Researcher: The target is a WSC domain-containing protein from Elysia marginata, possibly just one domain of it, and the starting design is an 83-residue minibinder.

Target: MALWMGCYHSTGDADVFPNTGMVNLRSQIDWNLWKRVGHGEDIIKKCGEEALKKGVHNFGVEFYGECYFGNSPDYSQREVQTSDGCDQHCKWDVGGPDTMVIYNLVWDDRRKTQ

Starting design: MKFIVIDKKIKEKIIKIFEEKIKDLKGKKKRLIASKIGDKVIFYLEEIDENGNGKPVAKLITKAKDVEKGENIKVESIEVIKN

Predicted complex (target, then binder):
């Protein structure tokens, strides 16, 4: 389970999630799905599943489908302050060219750390 | 495991429930955090200070199924967190 944290300005690949490597899913985007449901559901789920496999607490989606991962994202990036941050800069509940949506993983499988 | 997203819309519903049930939450920047235990989700509402540090001020317990559907979220418990 992943909780939407907010829409943030991101000025570089590593400035929010240093040293975790990016997973690029932009080629897998189903734009017709996004238009029907109003958000990047398929990409958000795929990034979140990858974050689960990596055992991290957070992931970010930049540029519609670039997934970043980590446990302590740098929230010092400016939050986008438009209608709770998402109307133009993070329209699909994912980031655009210079923005990232950060998700917090709600761990529902305690066996991994239990 | 089925991967579930608590999107902006669901987050806004949960925050609204906190604000309706607990007075004096308005006027400060808030951050929502969640934990899942079995069939329950526990939401924590944090107040964010000037440095970006969060302090939990309330919690809400609901069924994971309600969060998954994003409709008719039934509050099983809601309380103010004291220091």

How does it sit?

Modeller: The binder's first strand pairs with the target's opening strand, backbone hydrogen bonds joining binder Ile4 to target Ala2, and binder Ile6 to target Ala2 and Trp4. Binder Phe3 lies against a target helix at Lys45, Gly48 and Leu52, while binder Lys8 and Lys11 rest on target Trp4. The structures here are computed, so every effect on binding is a prediction rather than a measurement.

Researcher: Are the binder replacements valine 5 to alanine, lysine 8 to methionine and leucine 32 to methionine favourable or unfavourable?

Modeller: Unfavourable, by prediction, with no reliable placement on the target. Originally, binder Val5 meets target Ile44 and Tyr103, and binder Leu32 meets target Leu3. Alanine offers less hydrophobic surface and position 8 loses its charge, but their effects cannot be separated.

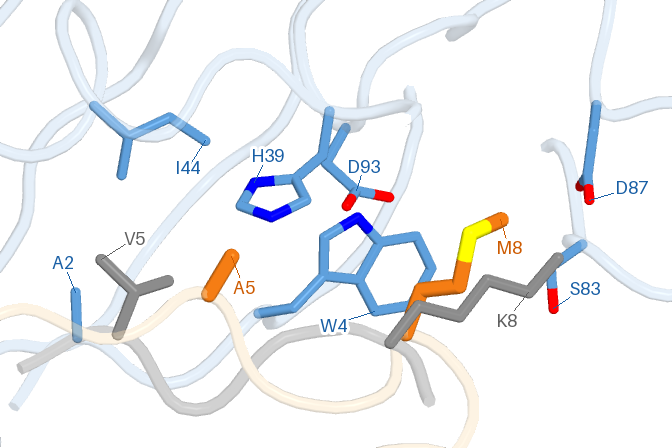
Lysine 8 to methionine and valine 5 to alanine near target Trp4, Ile44 and Asp87, with old side chains gray, new ones orange and target residues blue. Throughout, dashed lines are the polar contacts of just the one model drawn; only those that persist from model to model count as bonds in the text.

Researcher: Does isoleucine 4 to leucine alone give a worse binder than the running best, still the starting design?

Modeller: Yes, it is predicted to bind worse, and its position becomes uncertain. Binder Ile4 lies against target Met1 within the paired strand. Leucine is equally large but branches farther from the backbone, so shape may matter here.

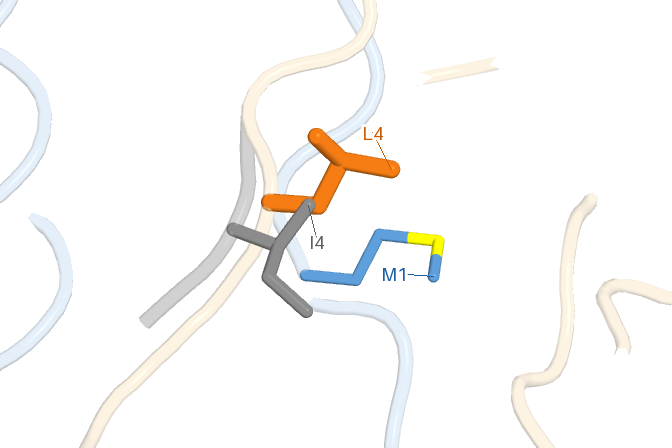
Isoleucine 4 to leucine beside target Met1.

Researcher: Would isoleucine 4 to leucine, lysine 11 to aspartate and alanine 34 to proline disrupt binding?

Modeller: Yes, disruption is predicted, with no dependable bound arrangement. Aspartate is probably too short to copy binder Lys11's hydrogen bond to the backbone of target Met5, and proline could distort the second strand where it meets target Val106. However, the leucine is unfavourable even alone.

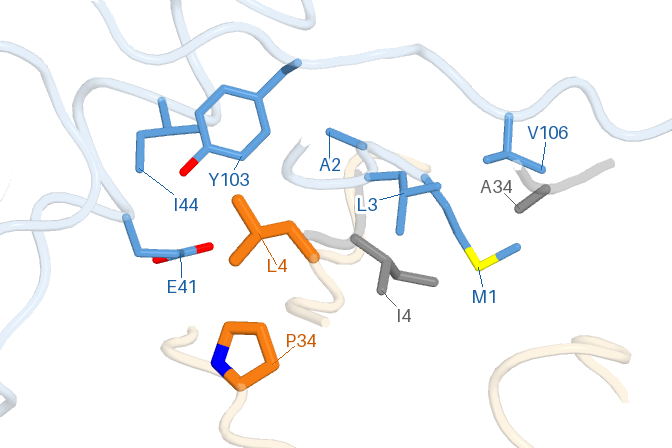
Isoleucine 4 to leucine and alanine 34 to proline, with target Met1, Leu3 and Val106.

Researcher: Predict the consequence of isoleucine 4 to leucine, aspartate 7 to tryptophan, alanine 34 to glycine and lysine 36 to glutamate.

Modeller: Probably weaker engagement, and again the placement is doubtful. Binder Asp7 only grazes target Trp4 and His39, and binder Lys36 grazes target Asp108, which glutamate might repel. Glycine may loosen the second strand, though the leucine again confounds the comparison.

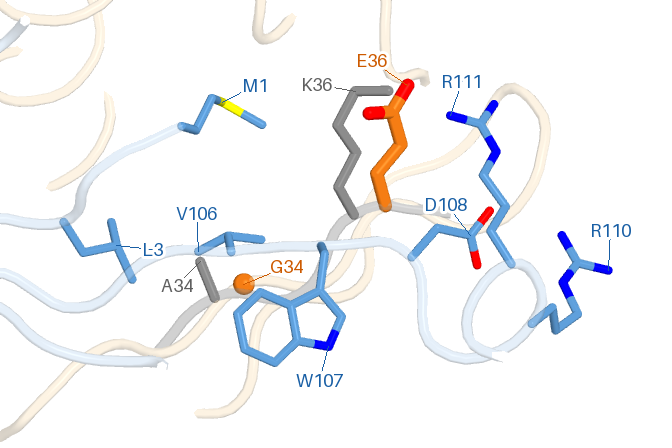
Lysine 36 to glutamate and alanine 34 to glycine near target Val106, Trp107 and Asp108.

Researcher: Do methionine 1, isoleucine 4 and isoleucine 6, each to phenylalanine, plus leucine 32 to histidine, improve complementarity?

Modeller: No, predicted binding worsens, and no trustworthy complex emerges. Binder Ile6 and Leu32 both start against target Leu3, where a bulky ring or polar histidine might fit poorly. No individual replacement can be blamed.

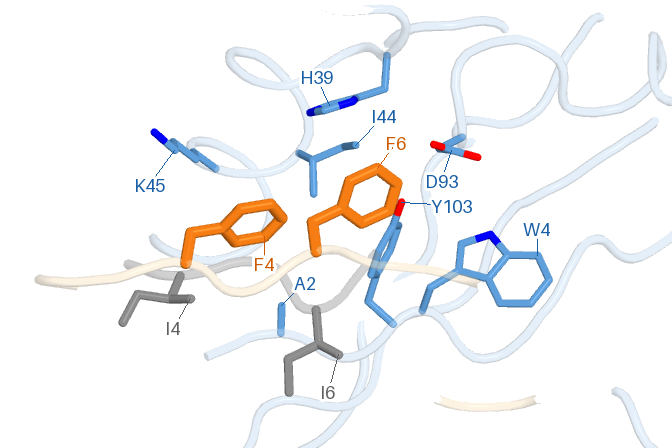
Isoleucine 6 and isoleucine 4 to phenylalanine, with target Ala2, Trp4 and Ile44.

Researcher: Are methionine 1 to phenylalanine, phenylalanine 3 to aspartate, lysine 8 to tyrosine and isoleucine 33 to alanine favourable or unfavourable?

Modeller: Predicted unfavourable, with an unresolved binding position. Binder Met1 and Ile33 have little contact to lose, but binder Phe3 covers a patch including target Leu52 and Leu105. Putting a small, charged group there is a plausible cause, though not an isolated one.

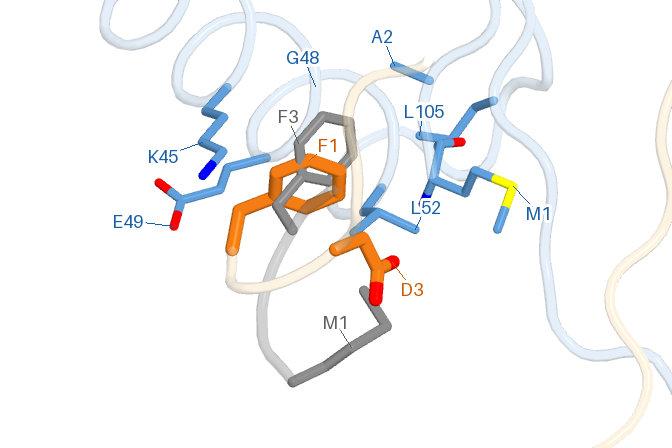
Phenylalanine 3 to aspartate and methionine 1 to phenylalanine, with target Lys45, Leu52 and Leu105.

Researcher: Is the design worse than the running best after isoleucine 4 to phenylalanine and lysine 8 to arginine?

Modeller: No, it is predicted to bind better, and becomes the running best. Binder Phe4 preserves the contact with target Met1 and the strand pairing. In the first helix, binder Arg8 stays on target Trp4, reaches Cys86 and forms a salt bridge with Asp87. Its broad, charged tip seems suited to this aromatic and acidic patch, although the replacements share the credit.

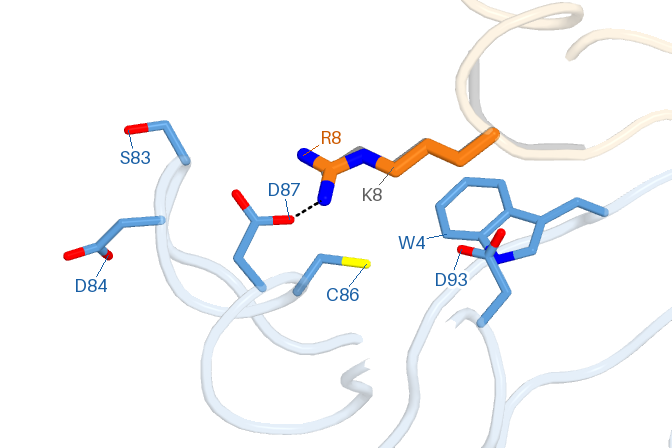
Lysine 8 to arginine near target Trp4, Cys86 and Asp87.

Researcher: Would aspartate 7 to proline, lysine 11 to histidine and lysine 36 to methionine disrupt binding?

Modeller: No, they enhance predicted binding, and all carry forward. In the loop, binder Pro7 rests against target His39 and removes a negative charge near target Asp93, plausibly easing repulsion. Binder His11 stays on target Trp4 and hydrogen-bonds to its backbone instead of Met5's. Binder Met36 trades a salt bridge with target Asp108 for simple packing, retaining a backbone hydrogen bond to target Asp109.

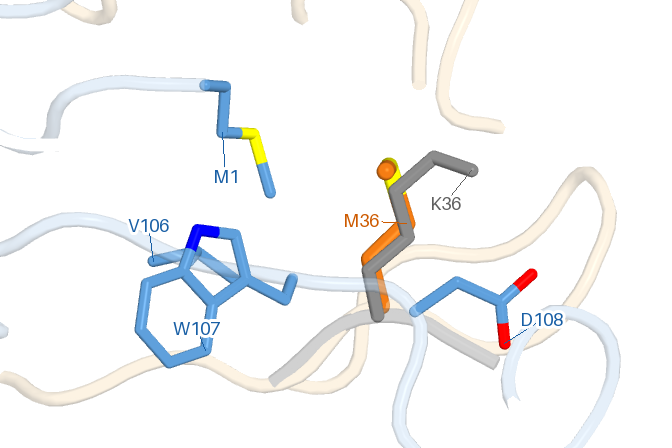
Lysine 36 to methionine near target Val106, Trp107 and Asp108.

Researcher: What does serine 35 to alanine do to engagement?

Modeller: Probably nothing appreciable, so the running best stands. Either side chain, on the binder's second strand, only brushes target Val106, suggesting that the hydroxyl contributes little.

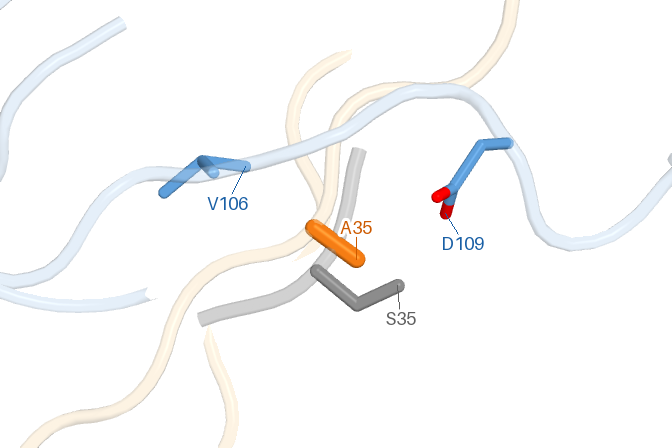
Serine 35 to alanine, with target Val106 and Asp109.

Researcher: Does isoleucine 6 to valine improve complementarity?

Modeller: Yes, modelled binding improves, and valine is kept. Binder Val6 retains the contacts with target Met1 and Leu3 and the backbone pairing, while binder Met36 gains contact with target Val106. A smaller side chain that still favours a strand may let the surfaces settle together.

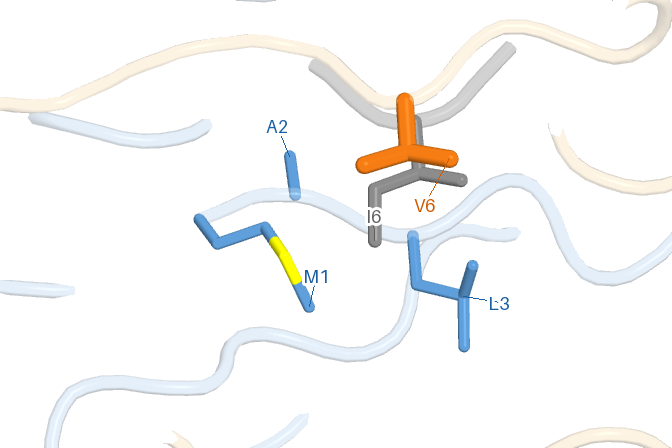
Isoleucine 6 to valine, with target Met1, Ala2 and Leu3.

Researcher: Are valine 6 to isoleucine, arginine 8 to lysine, histidine 11 to lysine and methionine 36 to leucine favourable or unfavourable?

Modeller: Strongly unfavourable in the predictions. Binder Lys8 still bridges to target Asp87 but lacks the backbone hydrogen bond that Arg8 now makes to target Asp93. Binder Lys11 bonds to target Met5 again, binder Leu36 leaves target Met1 and Val106 for Asp108, and binder Pro7 loses target His39. These chemically mild changes, including the return to isoleucine, may add up to a poorer fit.

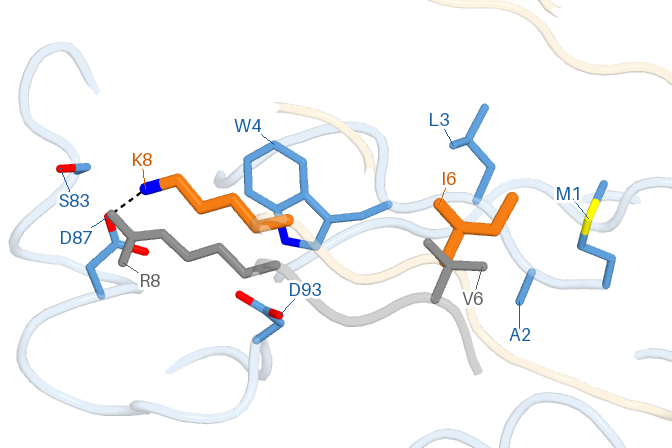
Valine 6 to isoleucine and arginine 8 to lysine, with target Leu3, Trp4, Asp87 and Asp93.

Researcher: Do isoleucine 33 to glutamine, isoleucine 61 to threonine and valine 75 to isoleucine make a worse binder than the running best?

Modeller: No, it is expected to bind about the same, and none is adopted. Binder Gln33 replaces glancing contact with target Leu3 and Met5 by a hydrogen bond to target Asn104, which may merely repay the cost of shedding water. Binder positions 61 and 75 make no lasting target contact.

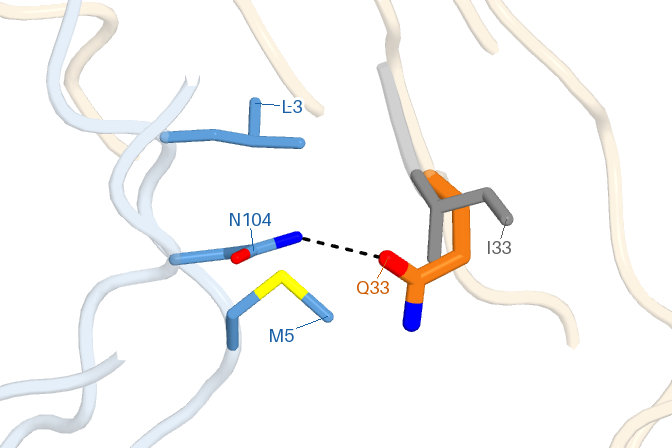
Isoleucine 33 to glutamine, with target Leu3, Met5 and Asn104.

Researcher: Would phenylalanine 3 to histidine, arginine 8 to tryptophan, histidine 11 to glutamine and arginine 31 to lysine disrupt binding?

Modeller: Yes, severe disruption is predicted. Binder His3 only skims the patch that phenylalanine covers, and binder Trp8 keeps target Trp4 but loses Asp87 and Asp93. Those losses apparently outweigh binder Lys31's new bonds to target Met5, Tyr8 and Glu79. Binder Gln11 keeps histidine's contacts.

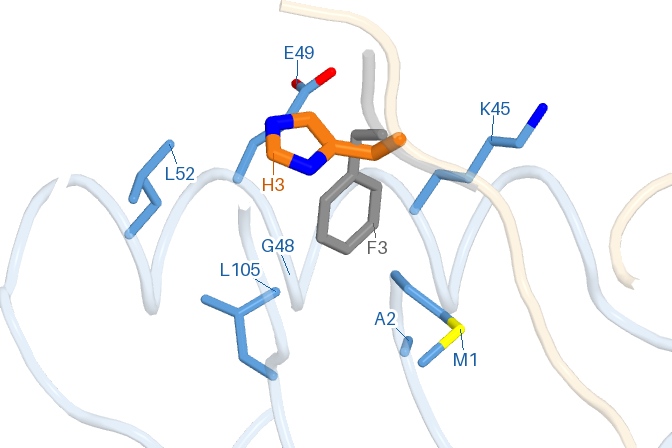
Phenylalanine 3 to histidine, with target Lys45, Gly48, Leu52 and Leu105.

Researcher: Predict the consequence of leucine 60 to isoleucine.

Modeller: Probably no change in engagement, and leucine stays. This position on the binder's fourth strand makes no persistent target contact with either side chain.

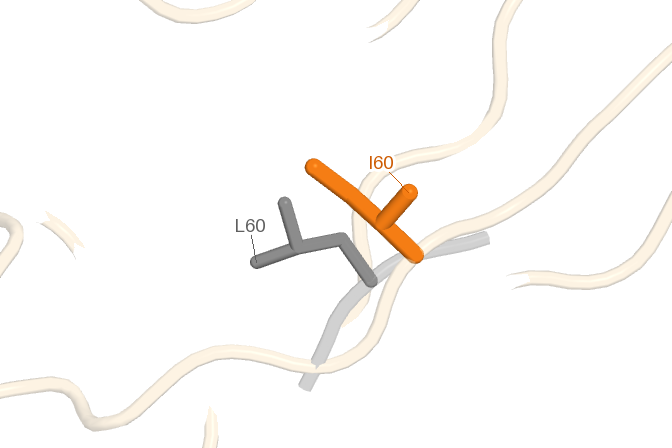
Leucine 60 to isoleucine, with no target residue near enough to draw.

Researcher: Do lysine 2 to serine, isoleucine 15 to valine, isoleucine 61 to threonine and threonine 62 to valine improve complementarity?

Modeller: Predicted binding does improve, making this the running best. The contacts do not explain it, since none of these positions consistently touches the target before or after. An effect on the binder's own fold is possible.

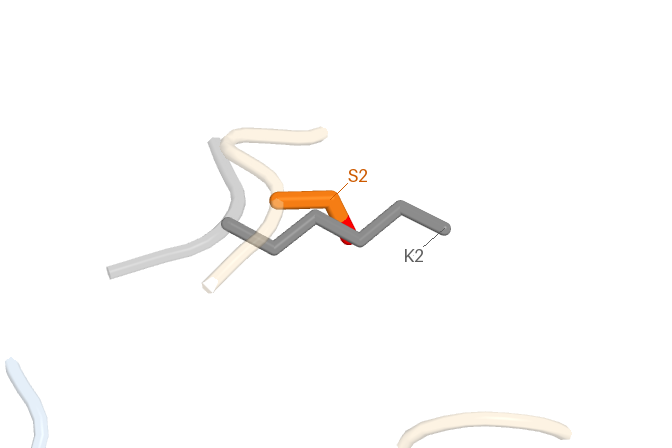
Lysine 2 to serine, with no target residue within drawing range.

Researcher: Is phenylalanine 4 to tyrosine favourable or unfavourable?

Modeller: Unfavourable, as modelled. Binder Tyr4 keeps target Met1 and the backbone bond to target Ala2, and the binder's own Met1 even gains target Trp107. The contacts give no clear reason, though the added hydroxyl may suit this nonpolar spot poorly.

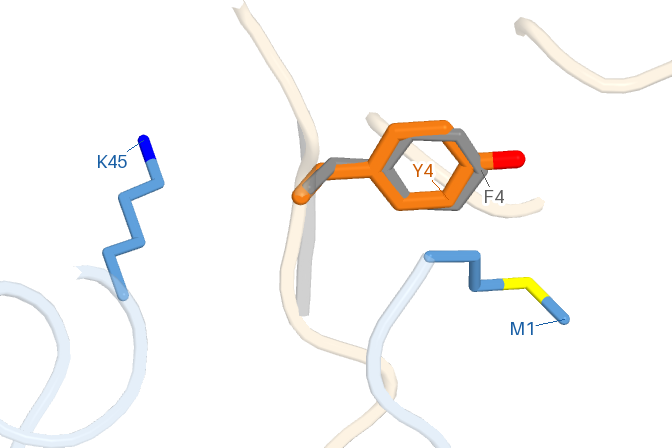
Phenylalanine 4 to tyrosine, with target Met1 and Lys45.

Researcher: Is the design worse than the running best after leucine 32 to proline, isoleucine 33 to asparagine, alanine 34 to serine and valine 41 to serine?

Modeller: Yes, it is predicted to bind far worse. Contacts change little: binder Asn33 adds a hydrogen bond to target Asn104, and binder Ser41 still meets target Met1. Proline and the loss of hydrophobic side chains may instead undermine the binder's second and third strands.

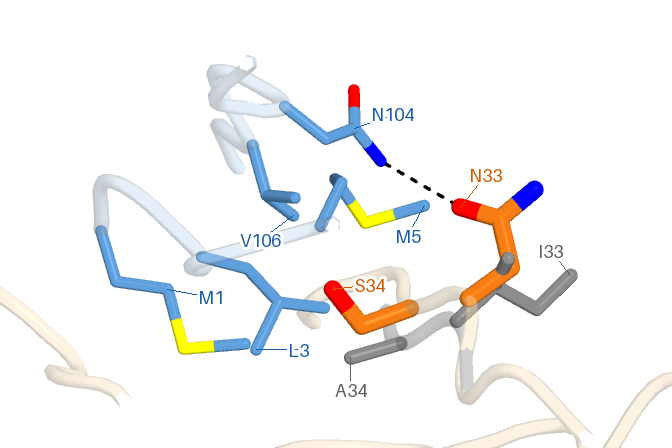
Alanine 34 to serine and isoleucine 33 to asparagine, with target Leu3, Asn104 and Val106.

Researcher: Would phenylalanine 4 to serine, serine 35 to glutamine and phenylalanine 43 to tyrosine disrupt binding?

Modeller: Yes, predicted binding suffers greatly. Binder Ser4 keeps its backbone bond but loses target Met1, and binder Pro7, Lys29 and Arg31 lose target His39, Glu79 and Met5, respectively. Binder Gln35 remains peripheral, and gains such as binder Tyr43 settling against target Leu3 do not compensate. Losing the ring at position 4 may shift the whole interface, though this design does not isolate it.

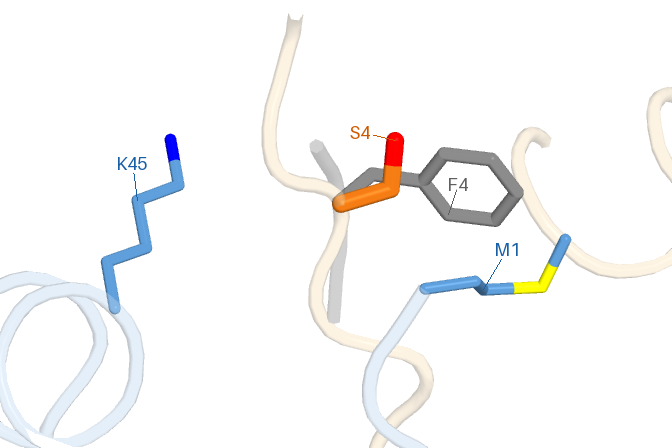
Phenylalanine 4 to serine, with target Met1 and Lys45.

Researcher: Which design is best overall?

Modeller: The one combining Ser2, Phe4, Val6, Pro7, Arg8, His11, Val15, Met36, Thr61 and Val62. It is predicted to bind far better than the start, with a confidently modelled interface.

Final design: MSFFVVPRKIHEKIVKIFEEKIKDLKGKKKRLIASMIGDKVIFYLEEIDENGNGKPVAKLTVKAKDVEKGENIKVESIEVIKN

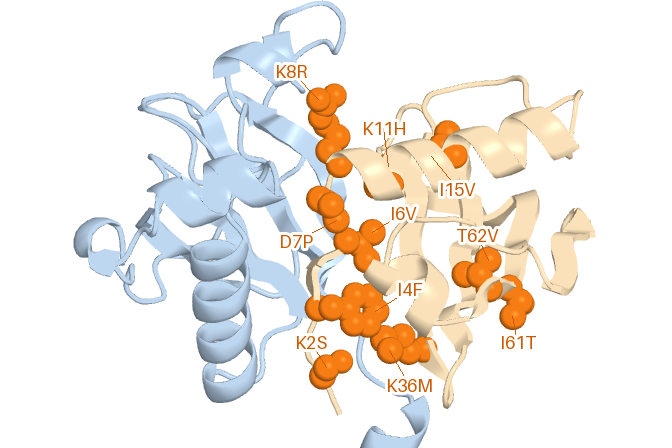
The whole final complex, with the target pale blue, the binder pale orange and side chains that differ from the start as orange spheres.

Researcher: What does this target want from a binder?

Modeller: The predictions favour a strand paired with the target's Ala2 and Trp4 and lined with nonpolar side chains. On the binder, that means phenylalanine at 3 against the target's helix, phenylalanine at 4 against its Met1, and compact valines at 5 and 6. They also favour proline at 7 beside target His39, arginine at 8 spanning target Trp4 and Asp87, histidine at 11 on that same tryptophan, and methionine at 36 against target Met1 and Val106.

They disfavour leucine or tyrosine at binder position 4, and isoleucine trails valine at 6. With less certainty, because these replacements come in groups, they argue against polar residues at 3, serine at 4, losing the positive charge at 8, and proline in the second strand. Extra hydrogen bonds at the edge do not by themselves promise stronger predicted binding.